# Fitting a nanobody to the molybdopterin synthase sulfur carrier subunit

A phenylalanine between a pair of prolines and a glycine-rich tail marks the binding site on this target, the bacterial molybdopterin synthase sulfur carrier subunit. The binder is a 118-residue nanobody. All structures and binding outcomes here are computed, and none comes from an assay.

Target sequence: MVTIHLFGMTKMLAGNQGTLSLSLHDGKRVKDLVSVIDAAYPKIGELLQKKKVLVSVNQEIAHEDLEVKDGDEIALLPPFAGGSEGC

Starting nanobody, numbered sequentially along the chain: EVQLVESGGGLVQPGGSLTLSCAASGFAFSLYVMAWYRQAPGKKRELVAAIDWASYLKYMDSVKGRFTISRDNAKNSVYLQMNSLRAEDTAVYYCAYLAPSTYEPSSWGQGTLVTVSS

The predicted pose of the binder on its target:
Amino acid sequence: MVTIHLFGMTKMLAGNQGTLSLSLHDGKRVKDLVSVIDAAYPKIGELLQKKKVLVSVNQEIAHEDLEVKDGDEIALLPPFAGGSEGC
Amino acid sequence: EVQLVESGGGLVQPGGSLTLSCAASGFAFSLYVMAWYRQAPGKKRELVAAIDWASYLKYMDSVKGRFTISRDNAKNSVYLQMNSLRAEDTAVYYCAYLAPSTYEPSSWGQGTLVTVSS
Repeated sequence: MVTIHLFGMTKMLAGNQGTLSLSLHDGKRVKDLVSVIDAAYPKIGELLQKKKVLVSVNQEIAHEDLEVKDGDEIALLPPFAGGSEGC
Repeated sequence: EVQLVESGGGLVQPGGSLTLSCAASGFAFSLYVMAWYRQAPGKKRELVAAIDWASYLKYMDSVKGRFTISRDNAKNSVYLQMNSLRAEDTAVYYCAYLAPSTYEPSSWGQGTLVTVSS
């Protein structure tokens, strides 16, 4: 189970949730995380696939092949135009 | 390992133009917010302009309409076109890339001096 922090438009598109908890199998990569998000939140998944929204892991932008672990700080980063300050 | 090298500064008269360049290496440039900051003598360093990975832009109010930030991911470079320069634009200009979640500068270049004076 990993926790993902949401901000701006990604929070809005997830029903104003500030975090998501997702179940991943051991050794899951960022691209596998994106696939789970796409299934549950297709609008967020589209933005991730178009690289309008990026994934960070432990304060660094993550490549799709990076493995995520328990305790990693994971966030979805909205772009400036989609990053409304208001909810 | 991370290197940010600013260039293009100089002396220019009010109303003039300059183009600043920043060559970046040692990180995945195309995936980060890149920014220009400036610091005048006796003042705090302030954000001038930023460009994200999707090329969306932000500017401080006093430079809107005069400055244009751009990036070239093939050259790992970010640019600041400065037009209609004023005396208050005199500062050392720094290139930075920003931390993903906080948008605070992760690293700085050495800076390039811009002097606007008659």

In the starting model, binder residues Val33, Ala50, Asp52, Tyr56 and Lys58 surround that phenylalanine, target Phe80. The binder's CDR1 loop meets target Ile61, and CDR3 reaches target Gln59. Each design is made from, and compared with, the best one so far, called the reference. All swaps are in the binder.

## 1. Positions 52, 54, 99 and 101

Applied to the starting reference, aspartate 52 to asparagine, alanine 54 to valine, alanine 99 to aspartate and serine 101 to threonine together disfavor predicted binding. In the reference, Asp52 hydrogen-bonds to the backbone of target Phe80 and Ser101 to target Gln59, while both alanines only graze the target. The variant has no reliable pose, and no single swap can be blamed.

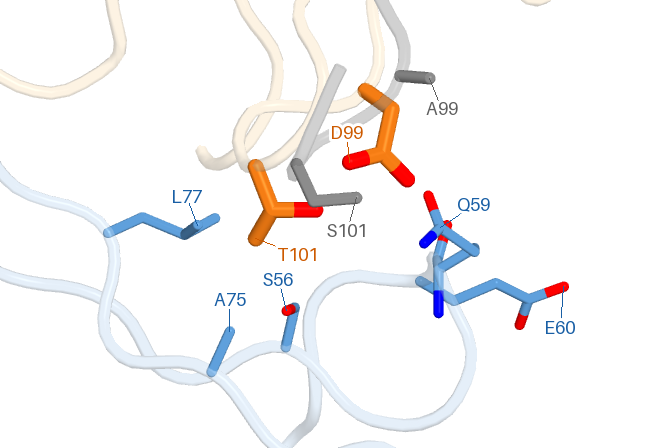
Serine 101 to threonine and alanine 99 to aspartate are overlaid on the earlier pose, with old side chains gray, new ones orange and target residues, including Gln59, blue. Throughout, dashed lines are the polar contacts of just the one model drawn; only those that persist from model to model count as bonds in the text.

## 2. Position 32

Carrying tyrosine 32 to phenylalanine, the binder is expected to attach less firmly. Tyr32 in CDR1 rests against target Ile61 and hydrogen-bonds to its backbone. Phenylalanine keeps the ring but lacks the hydroxyl, so losing that bond is the likely cost, although the new contacts are uncertain.

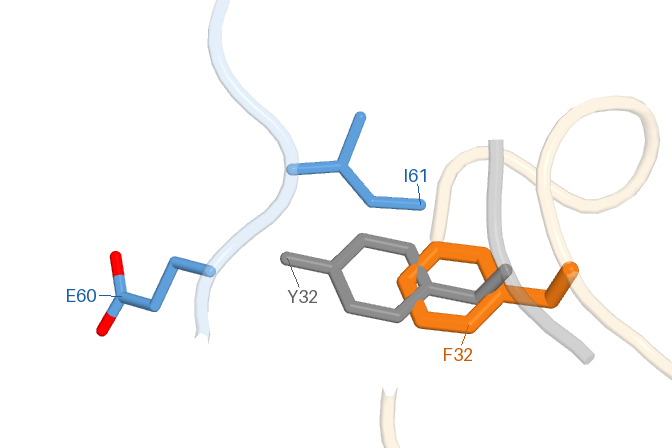
Tyrosine 32 to phenylalanine is shown beside target Glu60 and Ile61.

## 3. Positions 56 and 58

Tyrosine 56 to tryptophan with lysine 58 to glutamate, compared with the reference, is predicted to reduce affinity. In CDR2, Tyr56 covers target Pro79, Phe80 and Ala81, and Lys58 lies against Phe80. The variant cannot be placed confidently, and the larger ring, the reversed charge or both could be responsible.

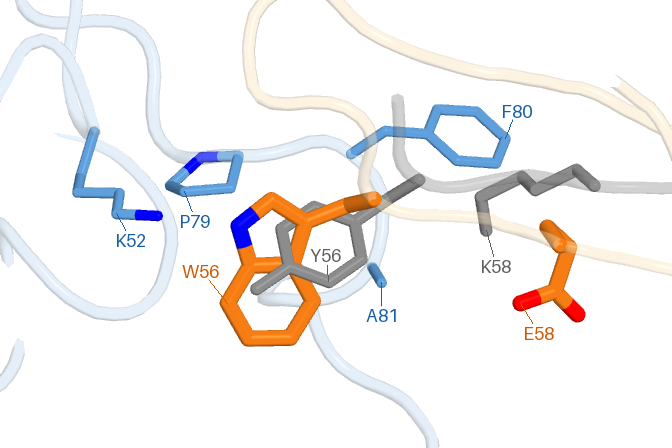
Tyrosine 56 to tryptophan and lysine 58 to glutamate appear with target Pro79, Phe80 and Ala81.

## 4. Positions 51 and 58

Applied together, isoleucine 51 to tryptophan and lysine 58 to leucine disfavor modelled binding. Ile51 only brushes target Phe80, so tryptophan may disturb the binder's own packing, while leucine lacks the reach and charge of lysine. No dependable pose emerges to support either explanation.

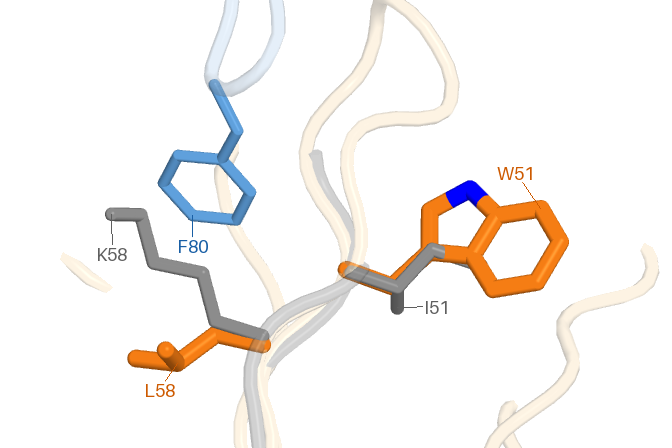
Isoleucine 51 to tryptophan and lysine 58 to leucine are overlaid on the earlier pose near target Phe80.

## 5. Position 101

With serine 101 to asparagine, the binder is predicted to hold the target less firmly. Ser101 in CDR3 hydrogen-bonds to target Gln59. Asparagine can also form hydrogen bonds, yet it gives no reliable pose, which suggests that polarity alone does not satisfy this position.

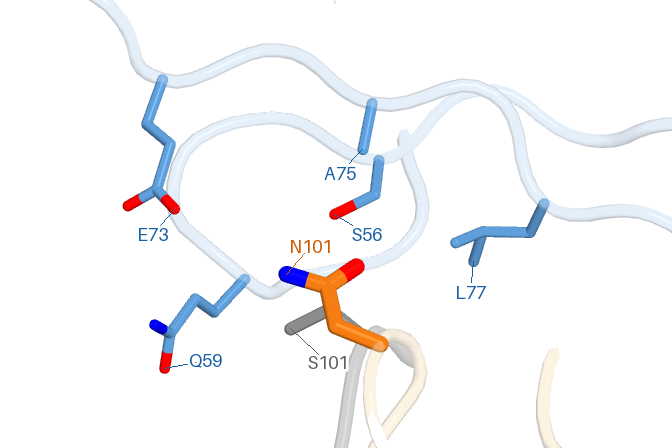
Serine 101 to asparagine is shown among target Ser56, Gln59, Ala75 and Leu77.

## 6. Positions 53 and 57

Tryptophan 53 to phenylalanine with leucine 57 to tryptophan is predicted to enhance affinity, and this design becomes the reference. Trp53 hydrogen-bonds to the backbone of target Lys51 and Lys52 and contacts Leu54, Leu77, Pro78 and Pro79. Phe53 gives up those bonds and sits against target Lys52, Leu54 and both prolines, a largely nonpolar surface that plausibly suits it.

Trp57, like the leucine before it, skims target Phe80, and it also brushes Glu85. Elsewhere, binder Tyr103 gains contact with Phe80. Neither swap can be credited alone.

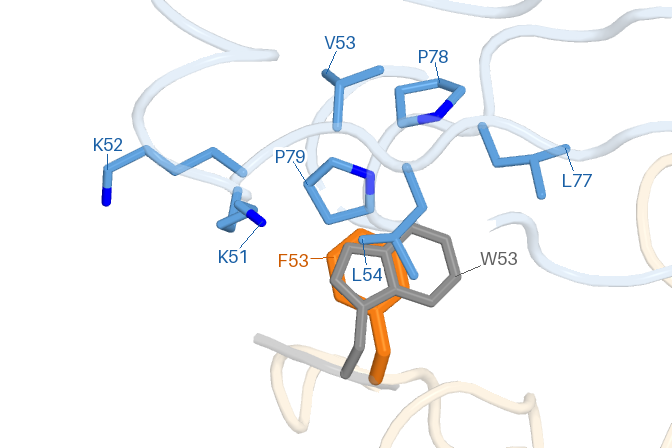
Tryptophan 53 to phenylalanine appears with target Lys52, Leu54, Pro78 and Pro79.

## 7. Position 56

Applied to the new reference, tyrosine 56 to aspartate strongly disfavors predicted binding. A short, charged side chain replaces the ring that lies against the target's Phe80 loop, and no trustworthy pose results. With these neighboring residues, aspartate apparently cannot make up for the lost packing.

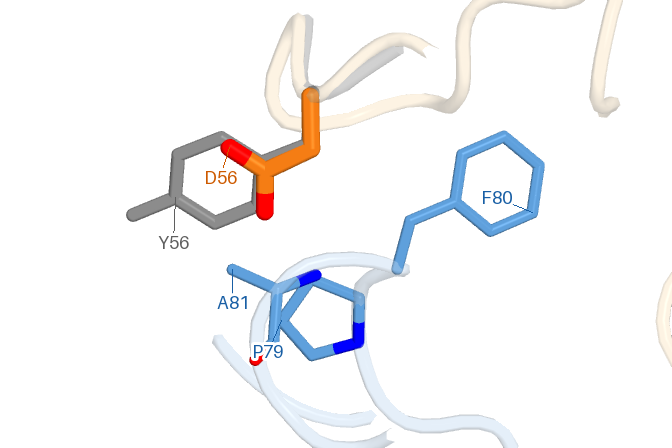
Tyrosine 56 to aspartate is overlaid on the earlier pose beside target Pro79, Phe80 and Ala81.

## 8. Position 99

Carrying alanine 99 to leucine, the binder is expected to attach about as firmly, and the swap is not kept. Both side chains make only glancing contact with target Gln59, so the extra carbons seem to find nothing useful to cover.

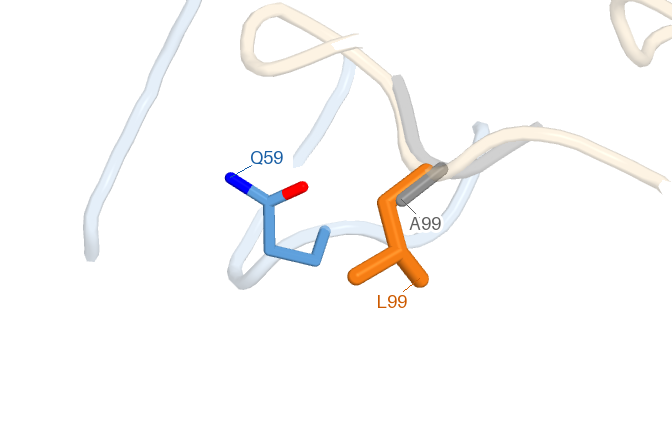
Alanine 99 to leucine is shown near target Gln59.

## 9. Position 58

Lysine 58 to valine, compared with the reference, is predicted to reduce affinity greatly. Lysine offers target Phe80 a long, flexible chain with a positive tip. Valine has neither feature, which may explain why the variant has no convincing placement.

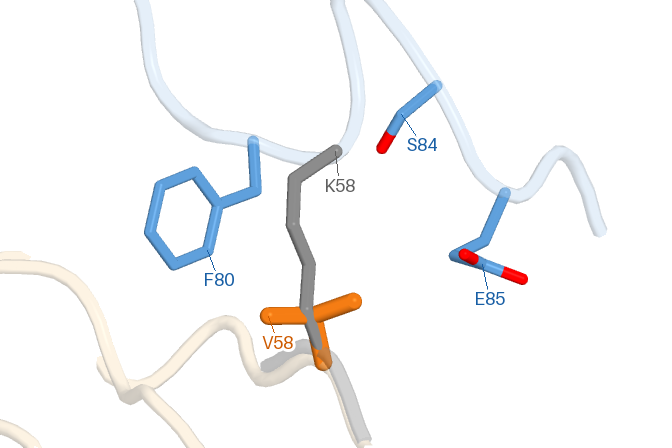
Lysine 58 to valine is overlaid on the earlier pose with target Phe80, Ser84 and Glu85.

## 10. Position 52

Applied to the reference, aspartate 52 to arginine disfavors computed binding. Asp52 fits against target Pro79 and Phe80 and hydrogen-bonds to the latter's backbone. Arginine's contacts are unresolved, but a much longer side chain that donates hydrogen bonds probably cannot replace a compact acceptor.

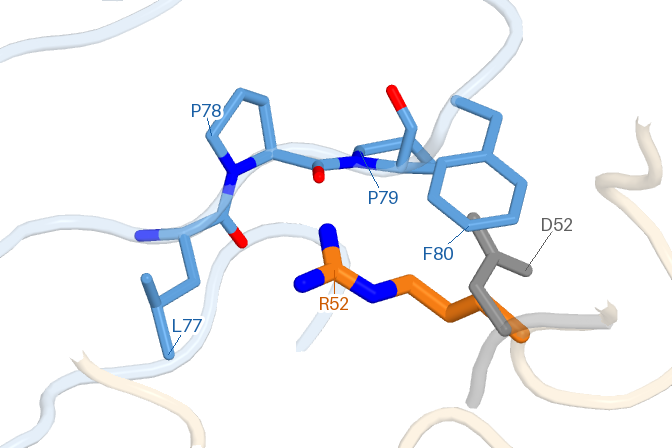
Aspartate 52 to arginine is overlaid on the earlier pose beside target Pro78, Pro79 and Phe80.

## 11. Position 31

With leucine 31 to histidine, the binder is predicted to attach far less firmly. Leu31 bridges two hydrophobic target residues, Leu54 and Ile61. A flat, polar ring is probably a poor match for them, though there is no reliable pose to confirm this.

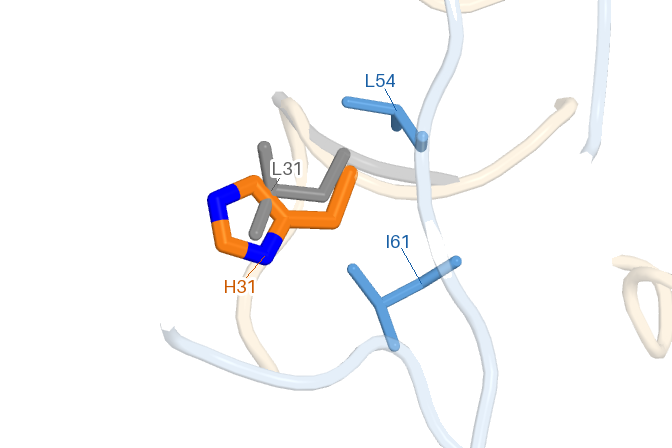
Leucine 31 to histidine is overlaid on the earlier pose near target Leu54 and Ile61.

## 12. Position 101

Serine 101 to valine is predicted to enhance affinity, giving a new reference. Ser101 here touches target Phe7 and hydrogen-bonds to Gln59. Valine keeps only the Phe7 contact, and binder Tyr103 loses its packing against target Phe80. The contacts alone do not explain the gain, but a small hydrophobic group may suit the Phe7 ring better than a hydroxyl does.

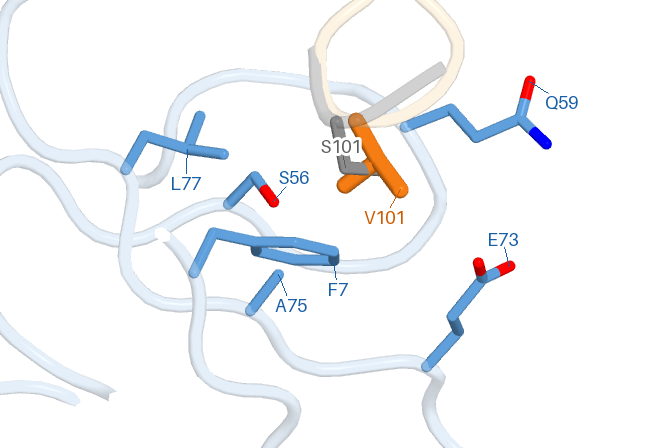
Serine 101 to valine appears with target Phe7, Gln59, Ala75 and Leu77.

## 13. Positions 50 and 53

Applied together, alanine 50 to tryptophan and phenylalanine 53 to aspartate strongly disfavor predicted binding. Ala50 lies directly against target Phe80, where tryptophan may not fit. Aspartate would put a charge where Phe53 covers target Leu54 and the prolines. Either could account for the lack of a credible pose.

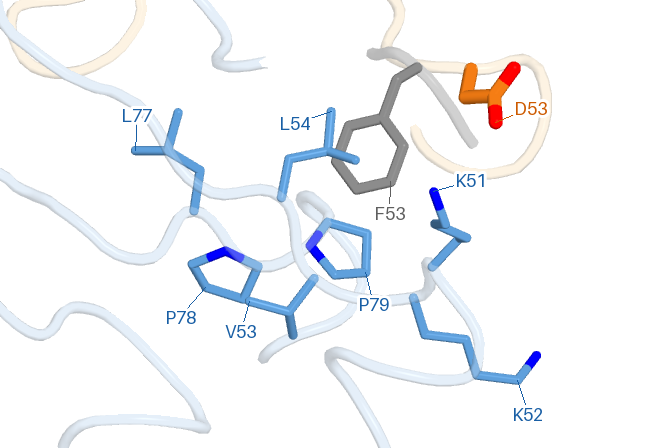
Phenylalanine 53 to aspartate is overlaid on the earlier pose among target Leu54, Pro78 and Pro79.

## 14. Positions 53, 56, 100 and 101

Carrying phenylalanine 53 to glycine, tyrosine 56 to phenylalanine, proline 100 to phenylalanine and valine 101 to threonine, the binder is expected to attach far less firmly. All four original residues contact the target, with Pro100 spanning its Ser56, Gln59, Glu60, Ile61 and Leu77. Glycine removes a ring, and replacing proline may reshape CDR3. The pose is uncertain, and the effects cannot be separated.

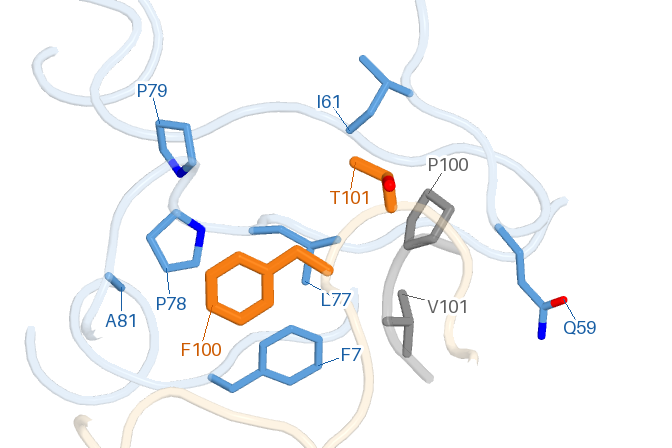
Proline 100 to phenylalanine and valine 101 to threonine appear with target Phe7, Gln59, Ile61 and Leu77.

## 15. Position 58

Lysine 58 to serine, compared with the reference, is predicted to reduce affinity sharply. Lys58 now reaches target Phe80, Ser84 and Cys87. Polar serine, like nonpolar valine, gives no dependable pose, pointing to a need for length, positive charge or both.

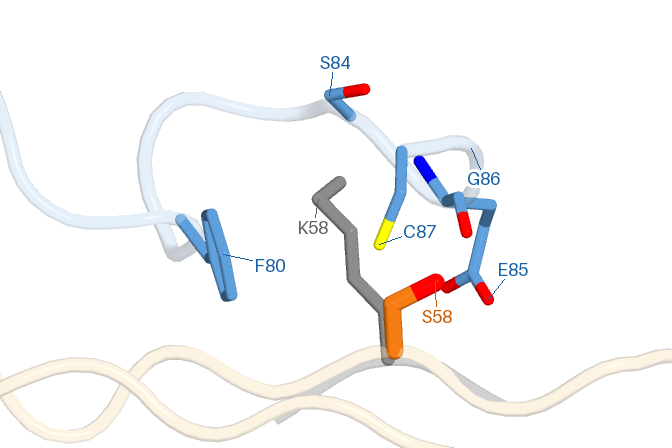
Lysine 58 to serine is overlaid on the earlier pose beside target Phe80, Ser84 and Cys87.

## 16. Positions 31 and 52

Applied to the reference, leucine 31 to valine and aspartate 52 to tryptophan strongly disfavor modelled binding. Valine may fall short of target Ile61, while tryptophan would likely crowd target Pro79 and Phe80 and forfeit the backbone hydrogen bond. The variant cannot be reliably placed, and each swap's share is unknown.

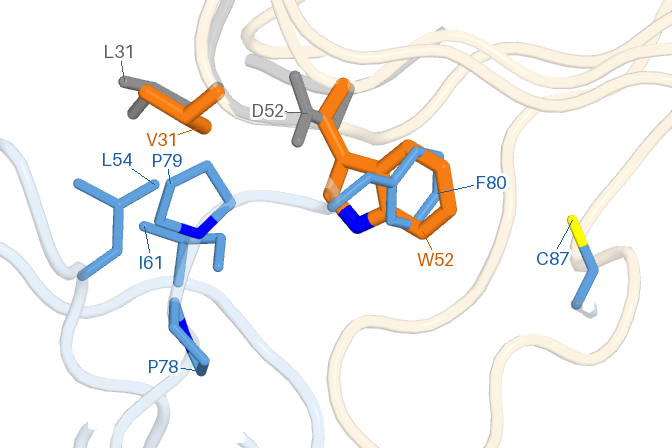
Leucine 31 to valine and aspartate 52 to tryptophan are overlaid on the earlier pose with target Ile61, Pro79 and Phe80.

## 17. Positions 56, 57, 58 and 101

Carrying tyrosine 56 to aspartate, tryptophan 57 to lysine, lysine 58 to arginine and valine 101 to methionine, the binder is predicted to attach more firmly and becomes the reference. Asp56 loses tyrosine's contact with target Pro79 but meets Phe80 and Ala81, hydrogen-bonding to the Ala81 backbone. Arg58 lies against target Phe80 and bonds to its backbone, giving up lysine's contacts with Ser84 and Cys87. Position 57 stays peripheral, while Met101 extends beyond target Phe7 to His5, Glu73 and Ala75.

Aspartate 56 alone is strongly disfavored in design 7, so its effect appears to depend on context. The positive charges now beside it may help accommodate it.

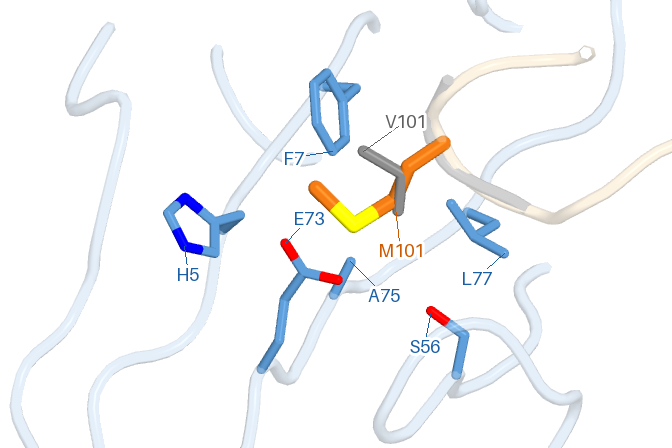
Valine 101 to methionine is shown with target His5, Phe7, Glu73 and Ala75.

## 18. Position 101

Methionine 101 to valine, compared with that reference, is predicted to enhance affinity and is kept. Of methionine's four target partners, valine retains only Phe7, and binder Leu47 and Tyr103 lose contact with target Cys87. These losses do not explain the gain, though a compact side chain may cost less to immobilize than flexible methionine.

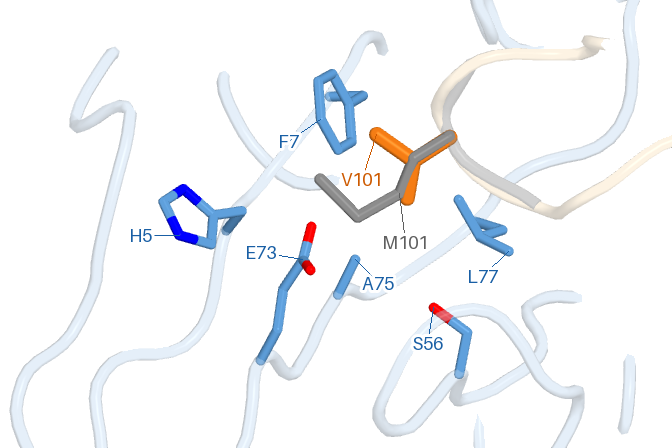
Methionine 101 to valine is shown with target His5, Phe7, Glu73 and Ala75.

## What the target wants

Design 18 is the best overall, with a confidently modelled interface and far better predicted binding than the start. It carries Phe53, Asp56, Lys57, Arg58 and Val101. Because it differs from design 12 only at positions 56 to 58, those three swaps are favorable as a group.

Final sequence: EVQLVESGGGLVQPGGSLTLSCAASGFAFSLYVMAWYRQAPGKKRELVAAIDFASDKRYMDSVKGRFTISRDNAKNSVYLQMNSLRAEDTAVYYCAYLAPVTYEPSSWGQGTLVTVSS

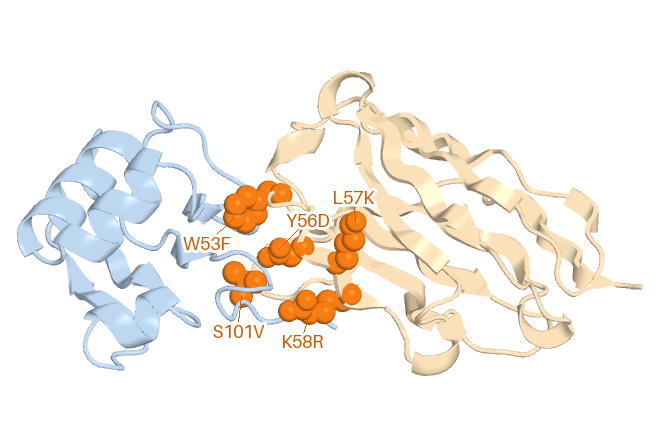
The final complex shows the target in pale blue, the binder in pale orange and the side chains that differ from the start as orange spheres.

The predictions favor a binder that surrounds target Phe80 and hydrogen-bonds to the backbone of its loop. Binder Val33 and a small Ala50 lie against that residue, Asp52 supplies a compact acceptor, and position 58 calls for a long, positive side chain. Aspartate is favored at 56 alongside Lys57 and Arg58, but not as a lone replacement for tyrosine.

Around this center, the models favor Phe53 against the target's prolines, Leu31 and the hydroxyl-bearing Tyr32 at target Ile61, Pro100 across the target's Gln59 loop, and a compact, hydrophobic Val101 at target Phe7. Binder positions 57 and 99 make little direct contact. The predictions argue against histidine at 31, bulky residues at 52 and short ones at 58, and, less certainly, against enlarging 50 or 100 or removing the ring at 53.